# Mutating a minibinder against an allene oxide cyclase barrel-like protein

The surface this binder covers is mostly β-sheet, with hydrophobic side chains, glycines, glutamines and threonines lying side by side and loops around the edges. It belongs to a bacterial allene oxide cyclase barrel-like domain-containing protein. No binder here has been made or tested, so structures and outcomes alike are computed.

Target sequence: MQLNRLARVGVRFLVASALTLTLPAFASDDVIVLTTIADANAGTKTPVDLGQHGPSQGDIFVFDQPLLNDQHKAIGNNGGFCITVRPGVFSQCQWTLQLGDGTITVGGQEAASGPSTLPVIGTPGAYQQYDGIIVTKPLPDRTFSQIVTLRRIAR

Starting minibinder, 93 residues: SEDELEIFLLEIEEFSVYLDDEETKLVSVKNARAFLEKQGDEEALSFAGVNENDGDLRQFIGLKQGDKWVLHVLNAKTGELTPVTVELDIEVD

Predicted structure:
């Protein structure tokens, strides 16, 4: 069984962030927009926990794929996993864009079809002082548009 | 879908779990930013951190199953994906 996998979690502070969209007092030049394409055709997508029949809750896919810029030049790697929550509707995903000057880890809900917006949850390296969002969109050629918008964290 | 999506930003001060029944593979992360998402009757938790015991980045996705959570722990360096069932006491005020 899994009794020996009981975890200790010290959660001291829970924050519900109600973000209203406000522009800063100045239009900041500290915004970074990264336009990328995840090439699922050239990578791997490994199913881990498929049931006896078609898509079901709990199905897991691990993926590892090249990350391209908008000129289709390789700029890094795109890897992580998704778990189906509501088949045909959405999954919970988490992945990392590995770029030469830093990494960007994103996580959240991804729609089964159409675009998805997910928060950035980690930015070590060149992006360390930034947070933001990623907008993902499946493309007809079985690739994914991934546009990351980062804003410098206010002190 | 018309289910309202609720998103909560959490800070996990410390999280530790054994990945195996023999308690030889301890994963420990500290000070992780986490997102708790609620939509309809579904709850999902996402966070990542560097495992203090081996220095590898570990990624966590948890789905709530009744009173417990099934967390899926990915070692992105090796591709190892391990499910663990845990009890989490998460407060969203």

Each step mutates the parent sequence, meaning the best binder so far, and is compared with it. Mutations carry forward only where stated.

## Step 1: leucine 10 to tryptophan, glutamate 14 to tyrosine

Binder Leu10, in strand 1, has no steady target contact, while Glu14, in strand 2, grazes target Arg8 and Gly10. The binder with both mutations is predicted to fall far short of the parent sequence. It cannot be placed reliably on the target, which the sparse original contacts do not explain.

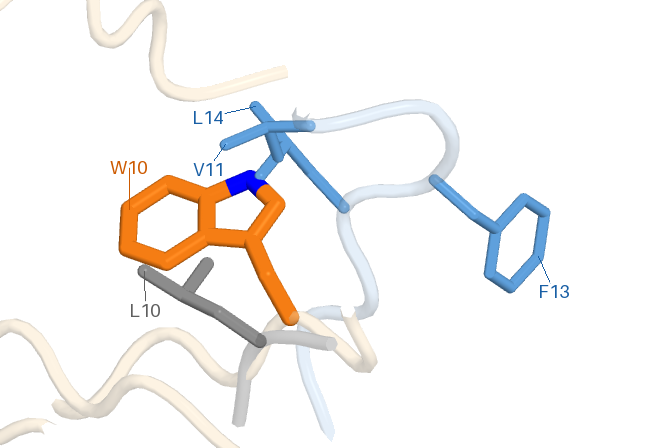
Leucine 10 to tryptophan, with the old side chain gray, the new one orange, and target Val11, Phe13 and Leu14 blue. These views use one predicted model apiece and draw its polar contacts as dashes; the description keeps to bonds found in a majority of the models.

## Step 2: glutamate 37 to serine, glutamine 59 to asparagine

Binder Glu37, in strand 3, hydrogen-bonds to target Gln92 and the Gln109 backbone and lies against Gly108. Binder Gln59, in strand 5, rests on target Gln94. In this variant, the modelled interaction is greatly weakened, with no dependable binding position. Both replacements are shorter and may not reach the sheet.

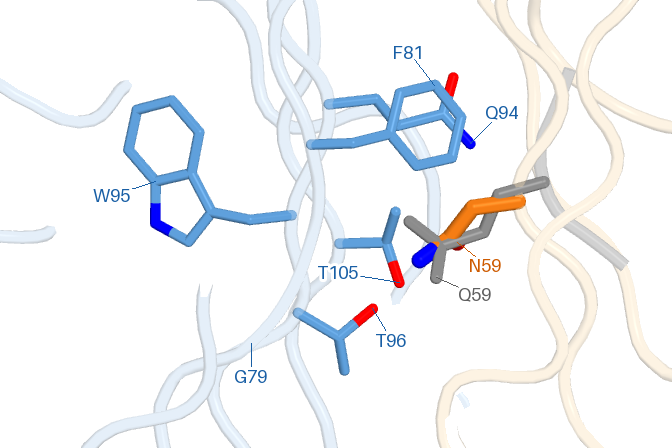
Glutamine 59 to asparagine, near target Gln94, Trp95 and Thr96.

## Step 3: aspartate 21 to lysine, phenylalanine 60 to asparagine

Binder loop residue Asp21 brushes target Arg5, and Phe60, in strand 5, hydrogen-bonds through its backbone to target Gln94. These mutations are expected to lower affinity sharply, and no clear complex emerges. Asparagine could make the same backbone bond, so any harm it does may come from unsettling the strand.

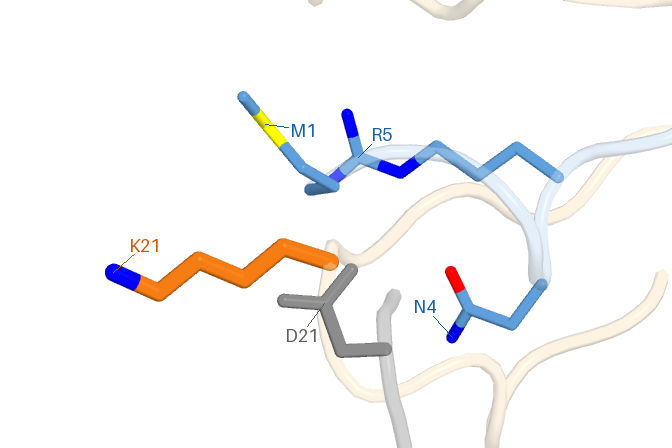
Aspartate 21 to lysine, near target Met1, Asn4 and Arg5.

## Step 4: phenylalanine 35 to valine, serine 46 to asparagine

Binder Phe35, in strand 3, covers target Pro119 and Ile121, and Ser46, in strand 4, hydrogen-bonds to target Gln92. The double mutant is predicted to outbind the parent sequence by a wide margin, and both mutations carry forward.

Val35 keeps the same partners with less bulk. Asn46 retains the bond to target Gln92, adds one to the Cys93 backbone and lies over Gly107. Binder Leu5 and Arg33 also gain contact with target Gln109 and Ile121, respectively. The longer amide probably reaches the sheet better, though either mutation could be responsible.

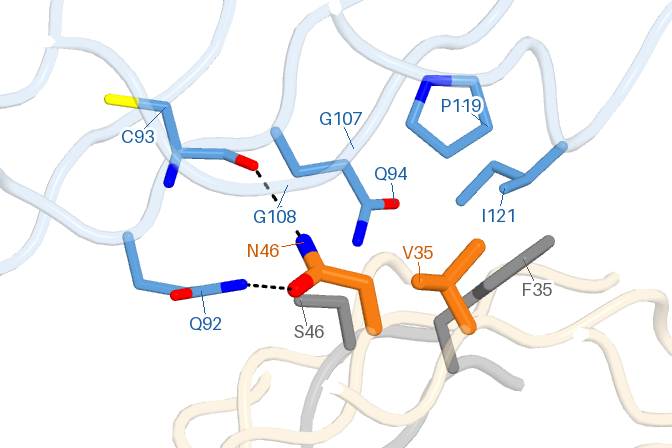
Serine 46 to asparagine and phenylalanine 35 to valine, with target Gln92, Cys93, Gly107, Pro119 and Ile121.

## Step 5: glutamate 42 to aspartate, isoleucine 61 to tyrosine, leucine 63 to tryptophan

Binder Glu42, in strand 4, touches target Val85 and forms a salt bridge with Arg86. In strand 5, binder Ile61 and Leu63 cover a patch including target Phe81, Ile83 and Gln92. Here the computed interaction is much weaker, and the binder's placement is uncertain. Large rings may overfill a closely fitted patch, and aspartate shortens the acid's reach.

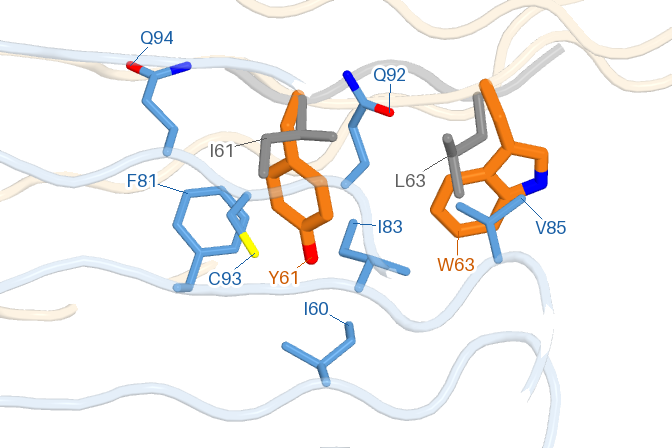
Isoleucine 61 to tyrosine and leucine 63 to tryptophan, with target Phe81, Ile83, Val85 and Gln92.

## Step 6: leucine 9 to glutamate, aspartate 21 to glutamate, alanine 76 to histidine

Binder Leu9, in strand 1, skims target Ala16 and Pro119, while binder loop residues Asp21 and Ala76 have no steady partners. Together the mutations are expected to raise affinity, and all enter the parent sequence.

Glu9 makes a backbone-to-backbone hydrogen bond with target Leu14, Glu21 grazes target Met1, and His76 settles against target Gly79, Thr96 and Gln98. Binder Gln59 gains a bond to the target's Gln94 backbone. Histidine plausibly spans a gap that alanine cannot, but its share is not isolated.

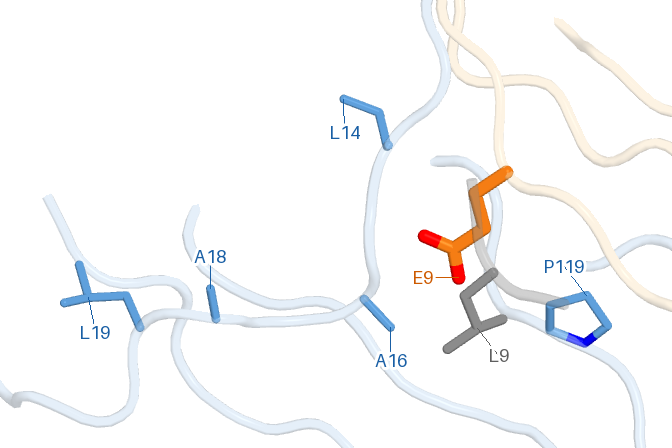
Leucine 9 to glutamate, near target Leu14, Ala16 and Pro119.

## Step 7: leucine 74 to histidine, glutamate 87 to lysine

Binder Leu74, in strand 6, sits on target Val62, Gly80 and Phe81. Binder loop residue Glu87 brushes target Arg5, Leu6 and Ala7. This binder is predicted to underperform the parent sequence badly. It shifts, His74 keeps only target Phe81, and binder Gln59 loses its bond to the target backbone. A polar ring probably suits this greasy patch poorly, although the charge reversal may contribute.

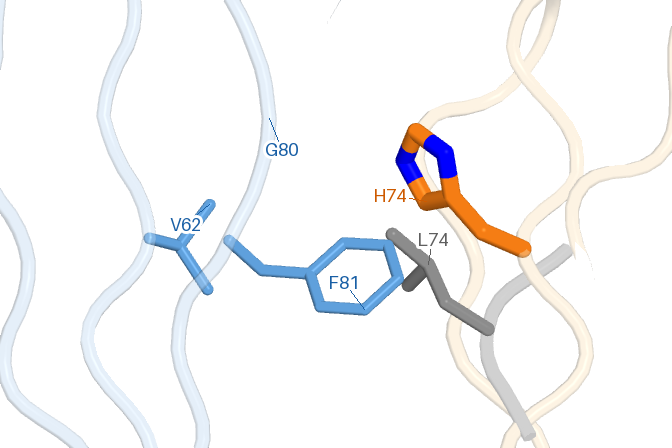
Leucine 74 to histidine, with target Val62, Gly80 and Phe81.

## Step 8: glutamate 42 to lysine, aspartate 93 to serine

Binder Glu42 leans on target Val85, and the binder's terminal Asp93 just reaches target Phe13. In this variant, the modelled interaction is severely weakened, with no convincing arrangement of the pair. Lysine may be repelled by nearby target Arg86.

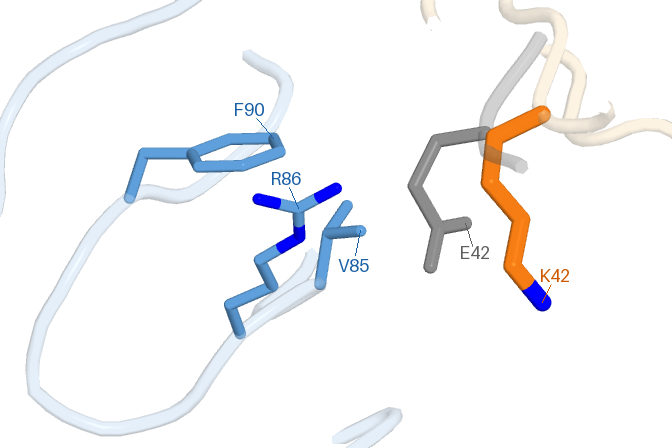
Glutamate 42 to lysine, near target Val85, Arg86 and Phe90.

## Step 9: glutamate 21 to arginine, histidine 72 to tyrosine

Binder Glu21 grazes target Met1, and His72, in strand 6, rests on target Phe81 and Ile83. The mutations are expected to leave affinity about intact. Arg21 finds no steady partner, while Tyr72 adds target Leu50 and Ile60. The binder shifts and its Glu42 leaves target Val85, perhaps offsetting the extra packing.

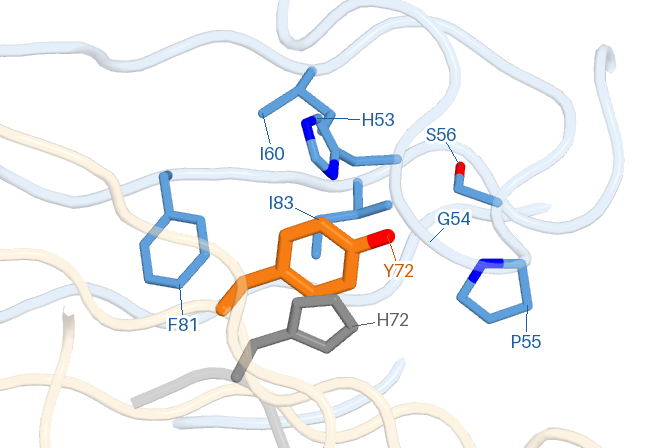
Histidine 72 to tyrosine, with target Ile60, Phe81 and Ile83.

## Step 10: glycine 79 to methionine

Binder Gly79, in strand 7, makes no lasting target contact. With methionine there, the binder is predicted to outbind the parent sequence, and the mutation is kept.

Met79 lies against target Val62, Asp64 and Gly79, the last of which binder His76 no longer packs against. Binder Gln39, Glu42 and Gln59 gain packing with target Phe90, Arg86 and Trp95, respectively. This lone mutation earns the credit, probably because a flexible nonpolar side chain covers surface that glycine leaves open.

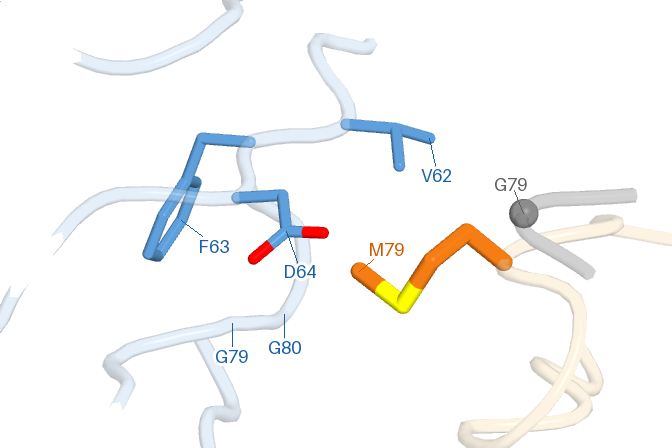
Glycine 79 to methionine, with target Val62, Asp64 and Gly79.

## Step 11: histidine 76 to glutamine

Binder His76 now hydrogen-bonds to the target's Gly79 backbone and touches its Thr96 and Gln98. In the glutamine variant, the computed interaction is essentially preserved. Gln76 keeps that bond and adds one to target Thr96 while losing Gln98, suggesting that either polar side chain can serve.

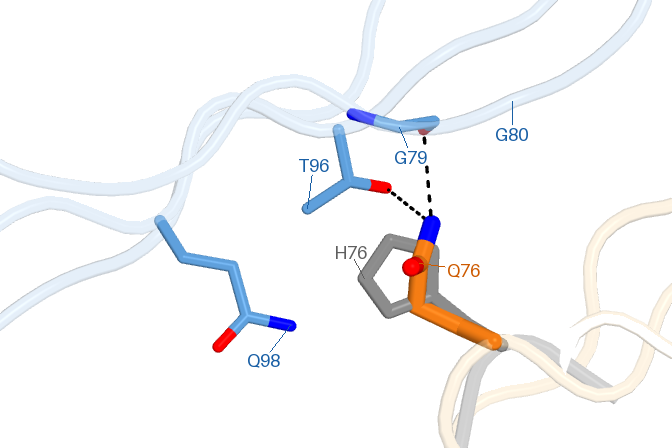
Histidine 76 to glutamine, with target Gly79, Thr96 and Gln98.

## Step 12: glutamate 87 to glutamine, aspartate 89 to glutamate

In the binder's tail, Glu87 skims target Leu6, and Asp89 has no regular partner. These mutations are expected to lower affinity greatly. Gln87 has no steady contact, Glu89 brushes target Arg12, and the binder shifts, losing packing against target Arg86, Thr105 and Ile121. The faint local contacts do not explain so large an effect.

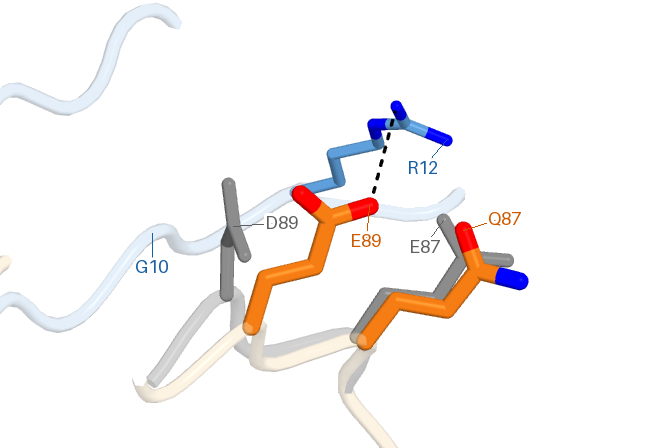
Glutamate 87 to glutamine and aspartate 89 to glutamate, near target Gly10 and Arg12.

## Step 13: asparagine 46 to proline

Binder Asn46 now hydrogen-bonds to target Gln92 and Gln94 and covers Gly107. The proline binder is predicted to trail far behind the parent sequence, and it finds no reliable position. Proline lacks both the side-chain amide and a backbone NH, so it probably removes those bonds and distorts strand 4.

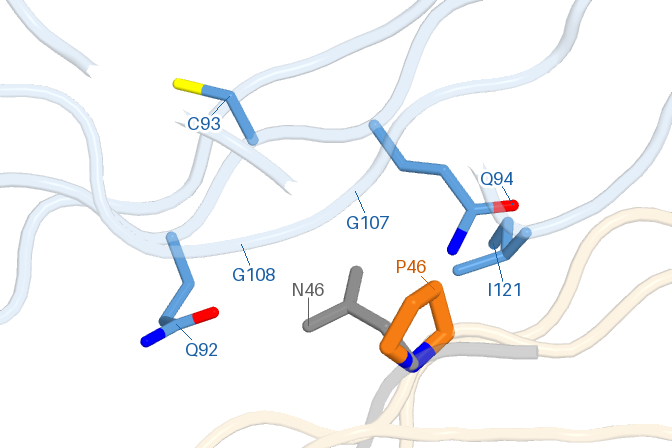
Asparagine 46 to proline, with target Gln92, Gln94 and Gly107.

## Step 14: threonine 85 to glutamate, glutamate 87 to aspartate

Binder Thr85, in strand 7, and Glu87 lightly touch target Asn4 and Leu6, respectively. In this variant, the modelled interaction holds about level. Neither new residue has a steady partner. Unlike steps 7 and 12, this one keeps position 87 acidic, hinting that its charge matters, though it is never mutated alone.

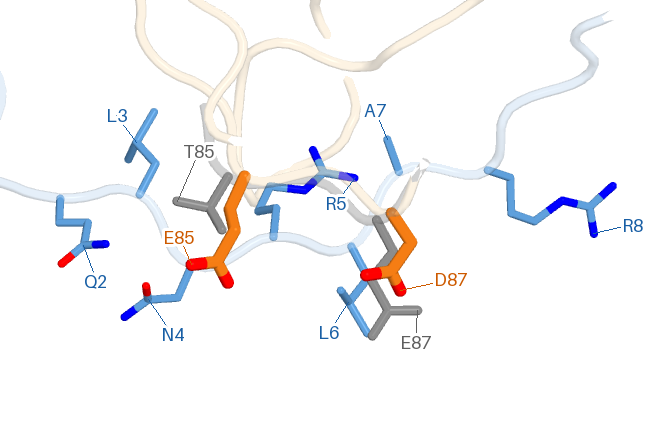
Threonine 85 to glutamate and glutamate 87 to aspartate, near target Asn4, Arg5 and Leu6.

## Step 15: asparagine 46 to leucine, leucine 57 to asparagine

Binder Asn46 bonds to target Gln92 and Gln94, while binder Leu57, in strand 5, rests on target Thr96. The exchange is expected to cut affinity steeply. The binder shifts, with Leu46 against target Phe81 and Gln92, and Asn57 hydrogen-bonded to target Thr105. As with proline, lost hydrogen bonding at position 46 is a plausible cause.

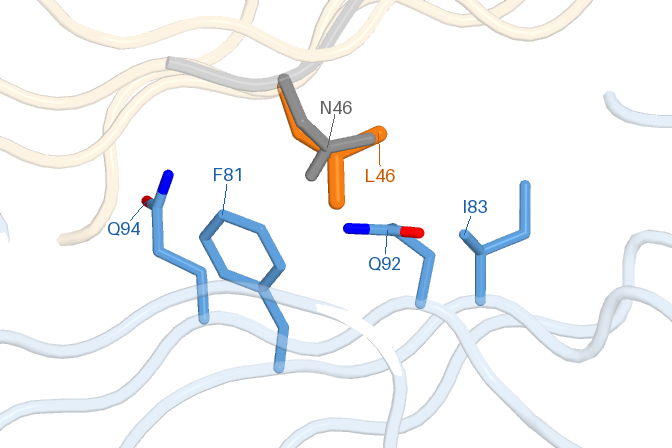
Asparagine 46 to leucine, with target Phe81, Gln92 and Gln94.

## Step 16: aspartate 20 to leucine, leucine 57 to glutamate, lysine 68 to glutamate

Binder Leu57 touches target Thr96, whereas binder Asp20, in a loop, and Lys68, in strand 6, lack steady contacts. The triple mutant is predicted to bind far less well than the parent sequence, with no trustworthy placement. Partly burying a charge at position 57 may be costly, but the other mutations cannot be excluded.

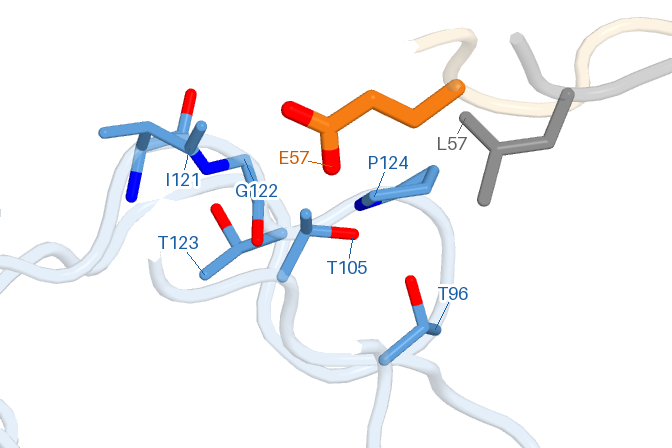
Leucine 57 to glutamate, near target Thr96, Thr105 and Ile121.

## Step 17: valine 29 to leucine

Binder Val29, in strand 3, has no stable target contact. In the leucine variant, the predicted interaction is roughly unchanged. Leu29 finds no partner either, which probably explains the tolerance, although contacts with target Gln109 and Thr105 lapse elsewhere.

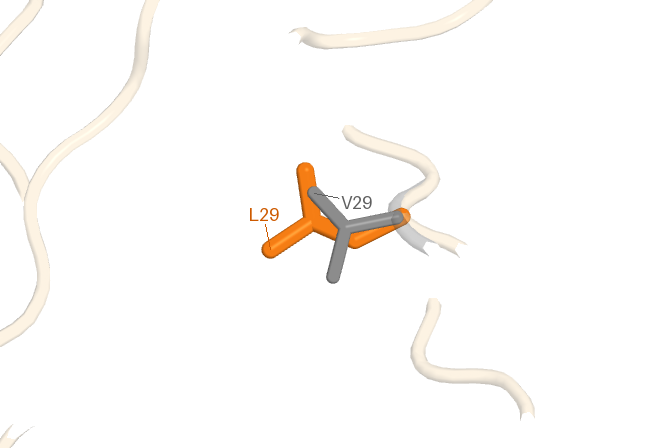
Valine 29 to leucine, with no target residue close enough to draw.

## Step 18: threonine 85 to isoleucine

Binder Thr85 grazes target Asn4. Isoleucine here is expected to leave affinity much as it is. It only brushes target Asn4 and Arg5, and the tolerance of glutamate too suggests that this position contributes little.

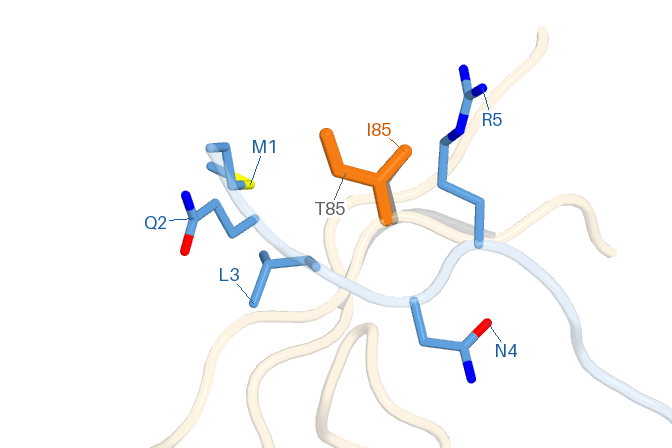
Threonine 85 to isoleucine, near target Asn4 and Arg5.

## The resulting binder and what the target wants

The best design is the one from step 10: SEDELEIFELEIEEFSVYLDEEETKLVSVKNARAVLEKQGDEEALNFAGVNENDGDLRQFIGLKQGDKWVLHVLNHKTMELTPVTVELDIEVD

It carries Glu9, Glu21, Val35, Asn46, His76 and Met79. Its interface is modelled with confidence, and its predicted binding is far better than that of the start.

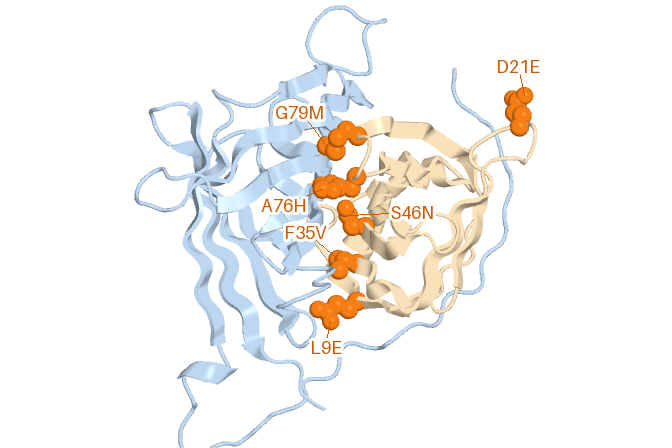
The final complex, with the target pale blue, the binder pale orange and side chains that differ from the start as orange spheres.

The predictions favor nonpolar side chains of moderate size over target Ile60, Val62, Phe81 and Ile83. Binder Ile61, Leu63, Leu74 and Leu81 supply them, Met79 extends the cover, and position 72 accepts histidine or tyrosine. Binder Val35 suffices over target Pro119 and Ile121.

Along target Gln92, Gln94, Thr96 and Gln109, they favor hydrogen-bonding groups with enough reach: binder Glu37, Asn46, Gln59, and histidine or glutamine at 76. At the edge, binder Asp3 and Glu42 pair with target Arg86, Glu13 with target Arg12, and Arg33 with target Asp131.

The predictions argue most directly against proline at binder position 46. Combined mutations add more tentative warnings against leucine at 46, shorter side chains at 37 and 59, large aromatics at 61 and 63, polar replacements at 57, 60 and 74, and loss of negative charge at 42 or 87.